Side-chain changes in a minibinder against a Coralloluteibacterium DUF4426 protein

The surface covered by this binder ran from the target's greasy N-terminal segment, across a strand and a short helical stretch, to the strand and tail at its C-terminus. The target was a DUF4426 domain-containing protein from Coralloluteibacterium, possibly just one domain of it, and the binder was a helical minibinder of 88 residues. All structures and binding outcomes here were computed, not measured.

Target sequence: MRTTALLLALGLLLPVAATAQQMTATGDYLLHYNALPSSQLPEEIAQRYGLIRSPQTVVLTVSVQKRGQPGAPQPVAADVEVTATDAQGRTQPLRMREVVAGNDVSYLGQARIGDGDGETLTFGIQARPRDGDPDAGQPPAPLRATYRQAFFR

Starting binder: MSEEELEEVPRLFREVMSLYEELLELKAVTPDDIMKFMQASQLLQAILAARESGDEEKARAFYRRFRSYALDVIRYFRRKLERARRRQ

The predicted pose of the binder on its target:
């Protein structure tokens, strides 16, 4: 099994099975996000990106696409910032790492989570696409999403 | 949603998760398997979100999709585990 194919499965999927909580459209941009317990990440990916597979951490993936006028949406690099807030209101920033696989780009971050079954995190996600016209004057507003997920063990 | 349906959702998802974790231990997970697992999780989260918002009609619609899909994934992962164990 190839590490590149596993990364594509984690975060760069077209929204073929999207729910209201996994994609946010803003203008021509599509902001995708997914999370899973780090123990459910294939070992090869965890080792490659220095992630510890454990029940106390989760991995969030974020990607940005831009709609094509004909054709499929295209991946877009972005400056991605994420915070995770637990049910007690405690907030942690995630260190987001850019991951490039062929023409695809995604952003990986890790957050701590409590030991309980069904523990939730609310992710605050901002992405600033880097495909903007440098001559356009004011930079575009960041893409934003708030995404709540419950994690089962 | 009935009490039976509410108990069925976590039961089916735990079965999907248990089978997926066995495939992980055997190093038999492919990208398609990850997508199946994540889709089941996404449908479960949609049920929970709809219920939290009080939208029972939406919750029931996602429940029907979840149940159908989770049962298919369980069947698929069981067959895959059987094949992976024969190669061990």
């Amino acid at each position: 099994m190839r590490t590149t194919a596993l990364l594509l499965a984690l975060g760069l999927l077209l929204p073929v099975a999207a729910t209201a909580q996994q994609m946010t459209a803003t203008g021509d941009y599509l902001l995708h996000y997914n999370a899973l317990p780090s123990s459910q990440l294939p070992e090869e990916i965890a080792q490659r990106y220095g992630l510890i597979r454990s029940p106390q951490t989760v991995v969030l993936t974020v990607s940005v696409q831009k709609r094509g006028q004909p054709g499929a949406p295209q991946p877009v690099a972005a400056d991605v910032e994420v915070t995770a807030t637990d049910a007690q209101g405690r907030t942690q920033p995630l260190r987001m790492r850019e991951v490039v696989a062929g023409n695809d780009v995604s952003y990986l971050g890790q957050a701590r989570i409590g030991d309980g079954d069904g523990e939730t995190l609310t992710f605050g996600i901002q992405a600033r696409p880097r495909d903007g016209d440098p001559d356009a004057g004011q930079p575009p507003a960041p893409l934003r999403a708030t995404y709540r997920q419950a994690f089962f063990r | 949603m009935s009490e039976e349906e509410l108990e069925e959702v976590p039961r089916l998802f735990r079965e999907v998760m248990s089978l997926y974790e066995e495939l992980l231990e055997l190093k038999a997970v492919t990208p398609d398997d990850i997508m199946k697992f994540m889709q089941a999780s996404q449908l479960l989260q949609a049920i929970l979100a709809a219920r939290e918002s009080g939208d029972e009609e939406k919750a029931r619609a996602f429940y029907r999709r979840f149940r159908s899909y989770a049962l298919d994934v369980i069947r698929y992962f069981r067959r895959k585990l059987e094949r992976a164990r024969r190669r061990q």

At the start, the binder's first helix lay against target Gln40 and Phe152. Its second helix stretched from the target's N-terminal segment to Arg148. Each mutant was built on the current lead, the best design up to that point, and compared with it.

1. The binder with Q45N was predicted to outbind the starting design by a wide margin. On the second helix, Gln45 had packed against target Gln149 and hydrogen-bonded to the backbone of Ala150. Asn45, one methylene shorter, kept those contacts and also packed against Ala150. The pose shifted, bringing binder Met38 onto target Leu36 and breaking the salt bridge from binder Arg14 to target Asp117. The shorter amide probably let the helix settle closer to the strand. This became the current lead.

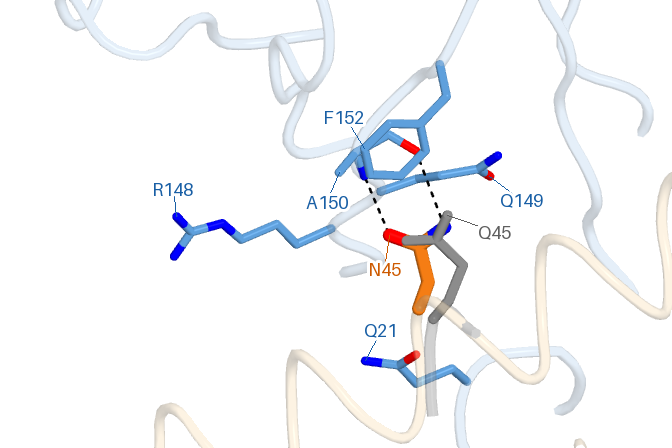
Q45N beside target Gln149 and Ala150, with the old side chain in gray, the new one in orange and target residues in blue. These views use one predicted model apiece and draw its polar contacts as dashes; the description keeps to bonds found in a majority of the models.

2. L48I, compared with the current lead, was predicted to preserve affinity. Leucine and isoleucine both rested against target Phe152, and elsewhere binder Met35 picked up target Leu14. Either shape of aliphatic side chain apparently suited the ring. Leu48 stayed.

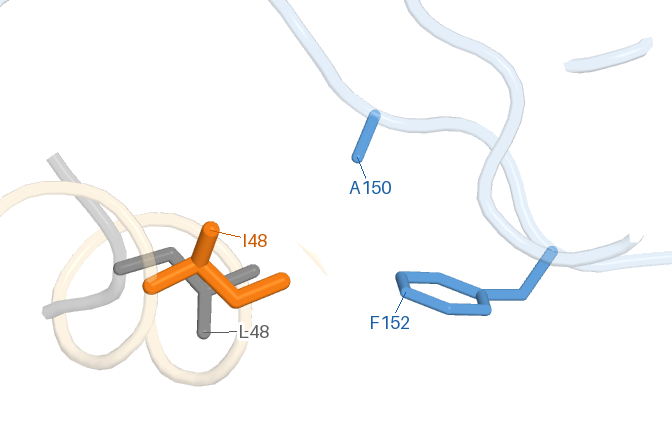
L48I near target Ala150 and Phe152.

3. With P31L and Q42D present, the binder's modelled hold loosened. Leu31 reached target Ala5, Leu6 and Ala9, where proline had made no steady contact in the current lead. Gln42 had touched target Gln22 and hydrogen-bonded to Asn34, whereas the shorter, charged Asp42 bonded to Gln22 and gave up Asn34. Binder Asn45 also stopped packing against target Ala150. These losses may have outweighed the added hydrophobic contact, and neither change was kept.

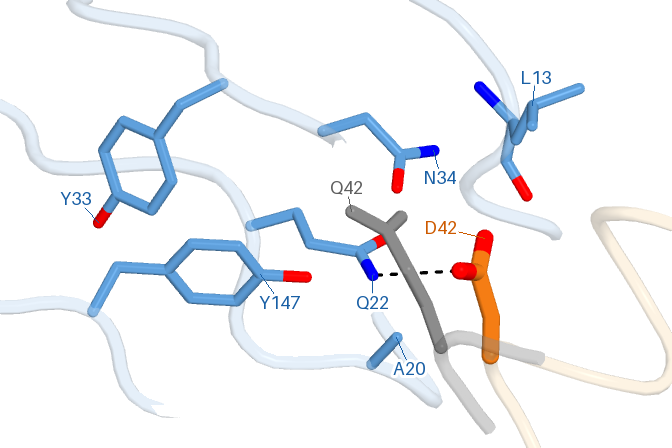
Q42D among target Gln22, Tyr33 and Asn34.

4. It seemed that P10H, R14K and F37Y together left predicted affinity higher. In the first helix, neither Pro10 nor Arg14 had been in steady contact with the target. His10 and Lys14 both met target Phe152, and the lysine restored the salt bridge to Asp117. Tyr37 lay against target Gln40 as phenylalanine had, while binder Asn45 lost its packing on Ala150. Better coverage of the target's tail was a plausible cause, and removing a proline may have steadied the helix. All three were carried forward.

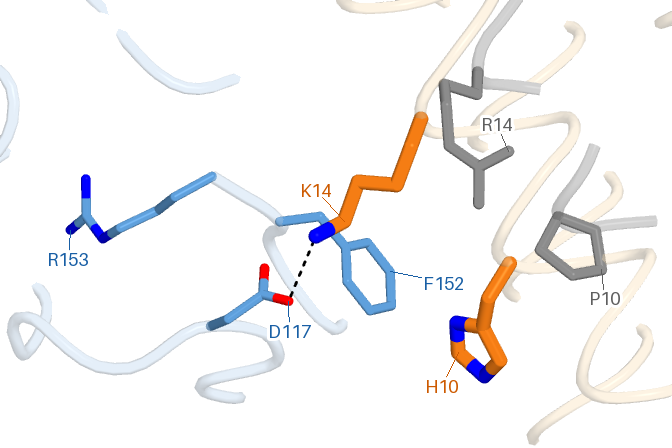
R14K and P10H near target Asp117, Phe152 and Arg153.

5. The M35S, N45I and A49S form was predicted to grip the target far less tightly. No reliable pose emerged, so only the old contacts offered clues. Met35 had covered target Leu8 and Ala9, and Ala49 had only grazed Gln21. Asn45 had hydrogen-bonded to the Ala150 backbone, which an isoleucine side chain cannot do. That made N45I a reasonable but unproven suspect, and the mutant was dropped.

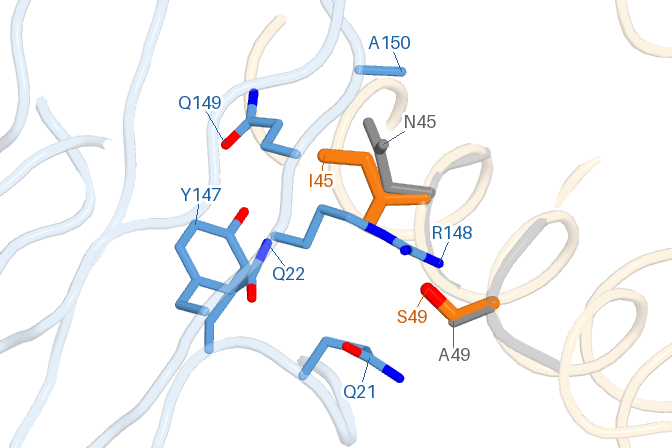
N45I and A49S laid onto the earlier design's pose, near target Gln21, Gln149 and Ala150.

6. Swapping in E21Y, L24E and N45F left a much weaker predicted binder, again without a trustworthy pose. Glu21 had hydrogen-bonded to target Gln40, and Leu24 had nestled against Gln40 and Pro42. Glutamate at 24 would put a charge on that nonpolar contact, close to target Glu43, while phenylalanine would replace the small amide at 45 with a bulky ring. Any of the changes could have been responsible, and none was kept.

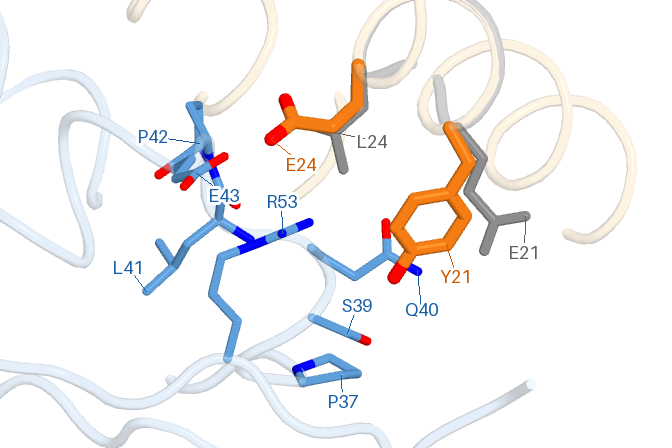
L24E and E21Y laid onto the earlier design's pose, near target Gln40, Pro42 and Glu43.

7. The binder with M17S was predicted to underperform the current lead badly. Met17 had reached from the first helix to target Phe152 and Arg153. Serine left both and hydrogen-bonded to Gln40 instead. The pose moved, and binder Val29, Ile34 and Met35 came away from target Pro42, Ala9 and Leu8, respectively. Since this was a lone change, it suggested that methionine's long nonpolar side chain helped seat the whole binder. Met17 stayed.

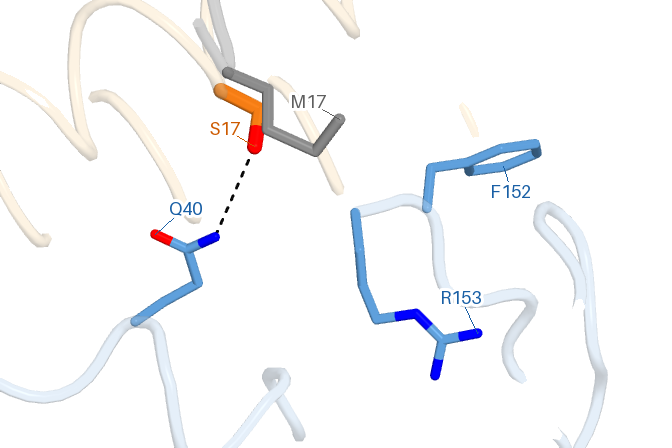
M17S with target Gln40, Phe152 and Arg153.

8. P31A, S41E and E52S, compared with the current lead, were predicted to reduce affinity sharply, and the binder could not be placed with confidence. Pro31 had touched target Ala5 and Ala9, Ser41 had sat at the edge of Gln149, and Glu52 had formed a salt bridge with Arg148. Losing that charge pair could have hurt, as could forcing a glutamate into the serine's space. The set was discarded.

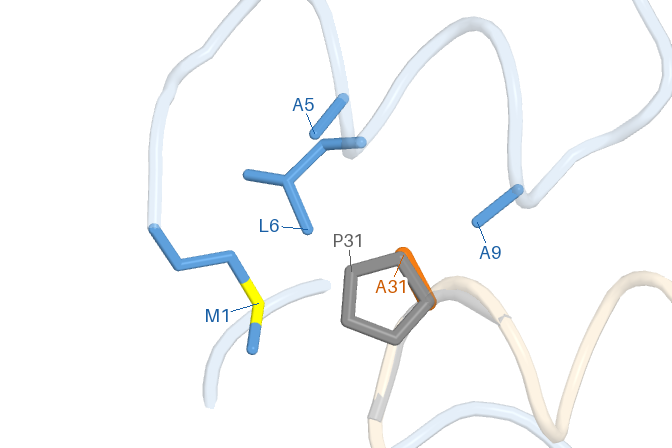
P31A laid onto the earlier design's pose, near target Ala5, Leu6 and Ala9.

9. With P31I, Q39N and L44M in place, the computed hold on the target slackened. Ile31 met target Ala5 and Ala9 as proline had, and Met44 took over leucine's contact with Phe152. The clearest difference was at 39, where glutamine had hydrogen-bonded to the backbone of target Ala18 and asparagine only brushed Leu14 and Ala18. Here the shorter amide may have lacked the reach. The current lead stood.

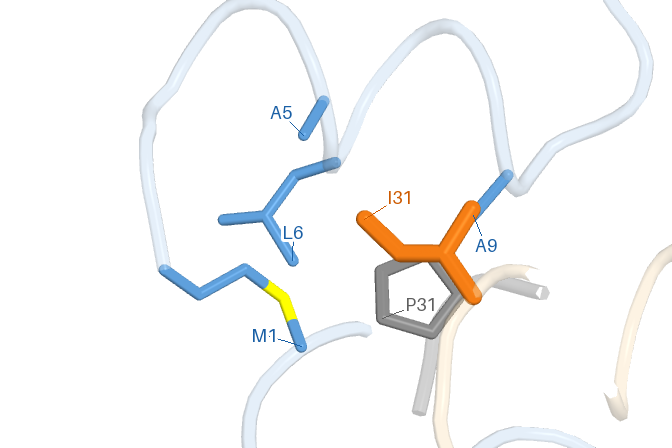
P31I beside target Ala5, Leu6 and Ala9.

10. M38V, A49V and S53D appeared to leave predicted affinity higher. Met38 had spanned target Leu10, Asn34 and Leu36, but valine retained only Asn34. Position 49 traded a glancing contact with target Gln21 for one with Arg148, and neither serine nor aspartate at 53 made steady contact. Those contacts did not explain the gain. The second helix may have sat better overall, because binder Asn45 gained a hydrogen bond to the Arg148 backbone and Leu48 packed against Phe152. This became the current lead.

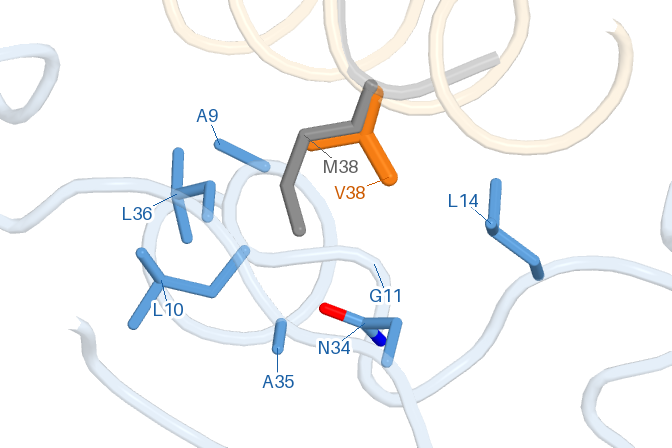
M38V near target Leu10, Asn34 and Leu36.

11. The E21R, Q42M and F62W form gripped less tightly in the prediction. Glu21 had packed against and hydrogen-bonded to target Gln40, whereas arginine merely skimmed Gln40 and the like-charged Arg153. Met42 stayed against target Gln22 but lacked the amide that had bonded to it. On the third helix, Trp62 touched target Ala17 where phenylalanine had touched Ala20. The lost polar pairings were a likely cost, and the changes were set aside.

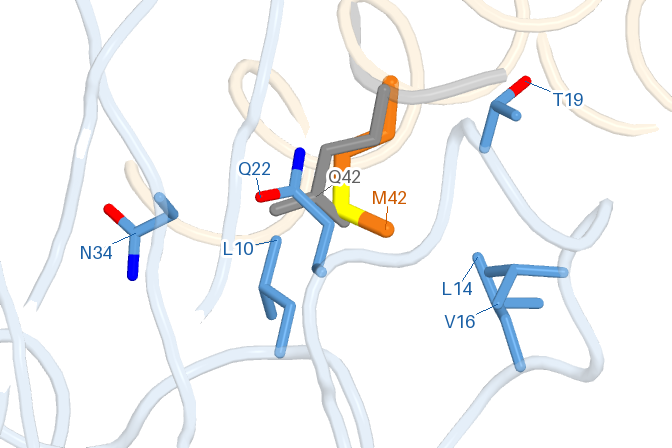
Q42M near target Thr19, Gln22 and Asn34.

12. Swapping in P31S gave an about equally good predicted binder. Proline had touched target Ala9, serine touched Leu6, and binder Met35 picked up Ala9. This end of the second helix apparently did not depend on the proline ring. Pro31 was retained.

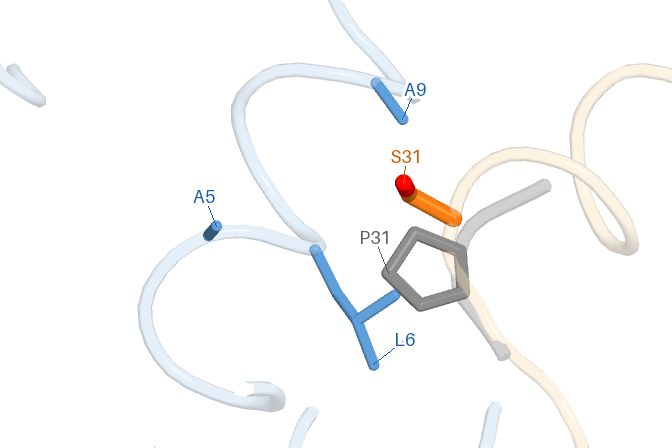
P31S beside target Ala5, Leu6 and Ala9.

13. The binder with M35G, L44H and A46S was predicted to outbind the current lead. Met35 had leaned on target Leu14 and Ala46 on Gln21, and their replacements made only faint contacts. His44 took leucine's place against Phe152, offering the ring a flat partner. Binder Tyr37 gained a hydrogen bond to target Gln40, while Glu21 stopped packing there. Either might reflect a small reseating of the helices, but no single change could be credited. All three were kept, and the result cast doubt on lost Met35 packing as the cause of mutant 5's collapse.

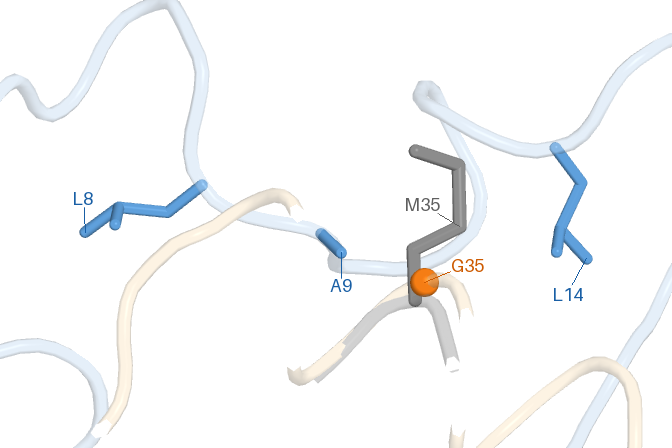
M35G near target Leu8, Ala9 and Leu14.

14. I34L and S41N, compared with the current lead, were predicted to enhance affinity. Leu34 kept isoleucine's contact with target Pro42 and exchanged Ala9 for the larger Leu10. Ser41 had hardly reached target Gln149, but Asn41 hydrogen-bonded to it and to the Ala35 backbone, and packed against Leu36. Binder Tyr37 and Val38 gained target Leu36 and Leu10, respectively, although binder Arg65 lost a hydrogen bond to the Ala18 backbone. A neutral amide bridging the strands, beside fuller hydrophobic packing, probably explained the gain. Both changes were carried forward.

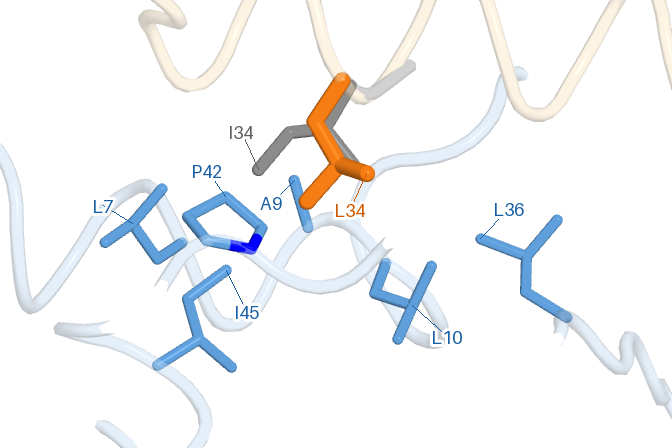
I34L among target Ala9, Leu10, Leu36 and Pro42.

15. With L24F and V38R present, the predicted hold loosened drastically and no dependable pose remained. Leu24 had fitted against target Gln40 and Pro42, and Val38 against Leu10. Phenylalanine may have been too bulky for the first site, and arginine would bring a long, charged side chain into the greasy second one. Neither was kept.

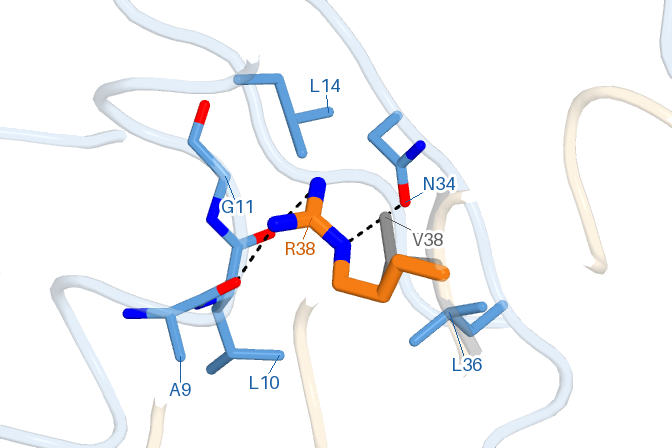
V38R near target Leu10, Leu14, Asn34 and Leu36.

16. It seemed that P31S, Q42Y and A50S left predicted affinity about where it was. Tyr42 kept glutamine's contact with target Gln22, added packing against Gln21 and hydrogen-bonded to its backbone. Ser31 only grazed the helix where proline had packed against target Leu6, and position 50 remained out of steady contact. Binder Val38 lost target Leu10, and Asn41 lost its hydrogen bond to Gln149. Gains and losses may have cancelled, and the current lead was unchanged.

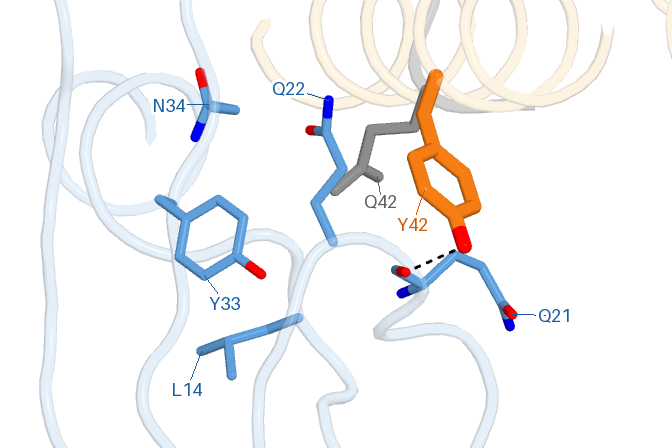
Q42Y near target Gln21, Gln22 and Asn34.

The best design overall was mutant 14, which was predicted to bind far better than the start and had a confidently modelled interface. It carried P10H, R14K, I34L, M35G, F37Y, M38V, S41N, L44H, Q45N, A46S, A49V and S53D.

Final binder: MSEEELEEVHRLFKEVMSLYEELLELKAVTPDDLGKYVQANQLHNSILVAREDGDEEKARAFYRRFRSYALDVIRYFRRKLERARRRQ

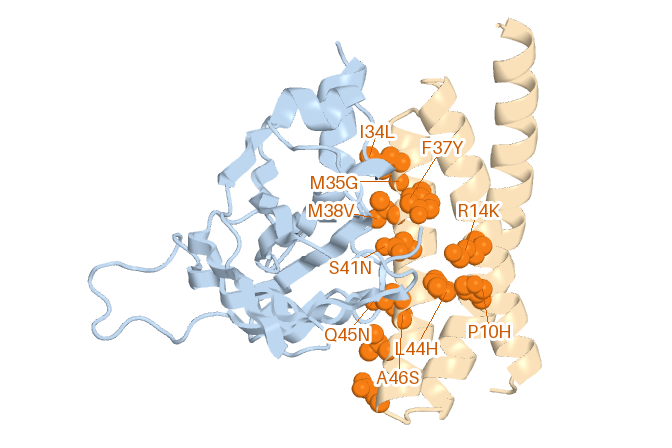
The whole final complex, with the target in pale blue, the binder in pale orange and side chains that differ from the start as orange spheres.

For this target, the predictions favored a long nonpolar side chain at binder position 17 and a short amide at 45, the two preferences best supported by lone changes. Met17 joined His10, Phe13, His44 and Leu48 around target Phe152, while Asn45 and Asn41 hydrogen-bonded to the target's strands. With less certainty, the predictions favored aliphatic residues at binder positions 24, 34 and 38 against target Pro42 and Leu10, and hydrogen-bonding partners at 20, 21 and 37 for target Gln40. Complementary charges completed the final interface: binder Lys14 with target Asp117, Lys27 with Glu43, and Glu52 and Asp53 with Arg148. Serine at 31 and isoleucine at 48 were tolerated.

The clearest thing to avoid was shrinking binder Met17 to serine. The predictions also argued against hydrophobic residues at 45, charge or extra bulk at 24, arginine at 38, glutamate at 41 and removal of the acid at 21 or 52, though each of those was seen only alongside other changes.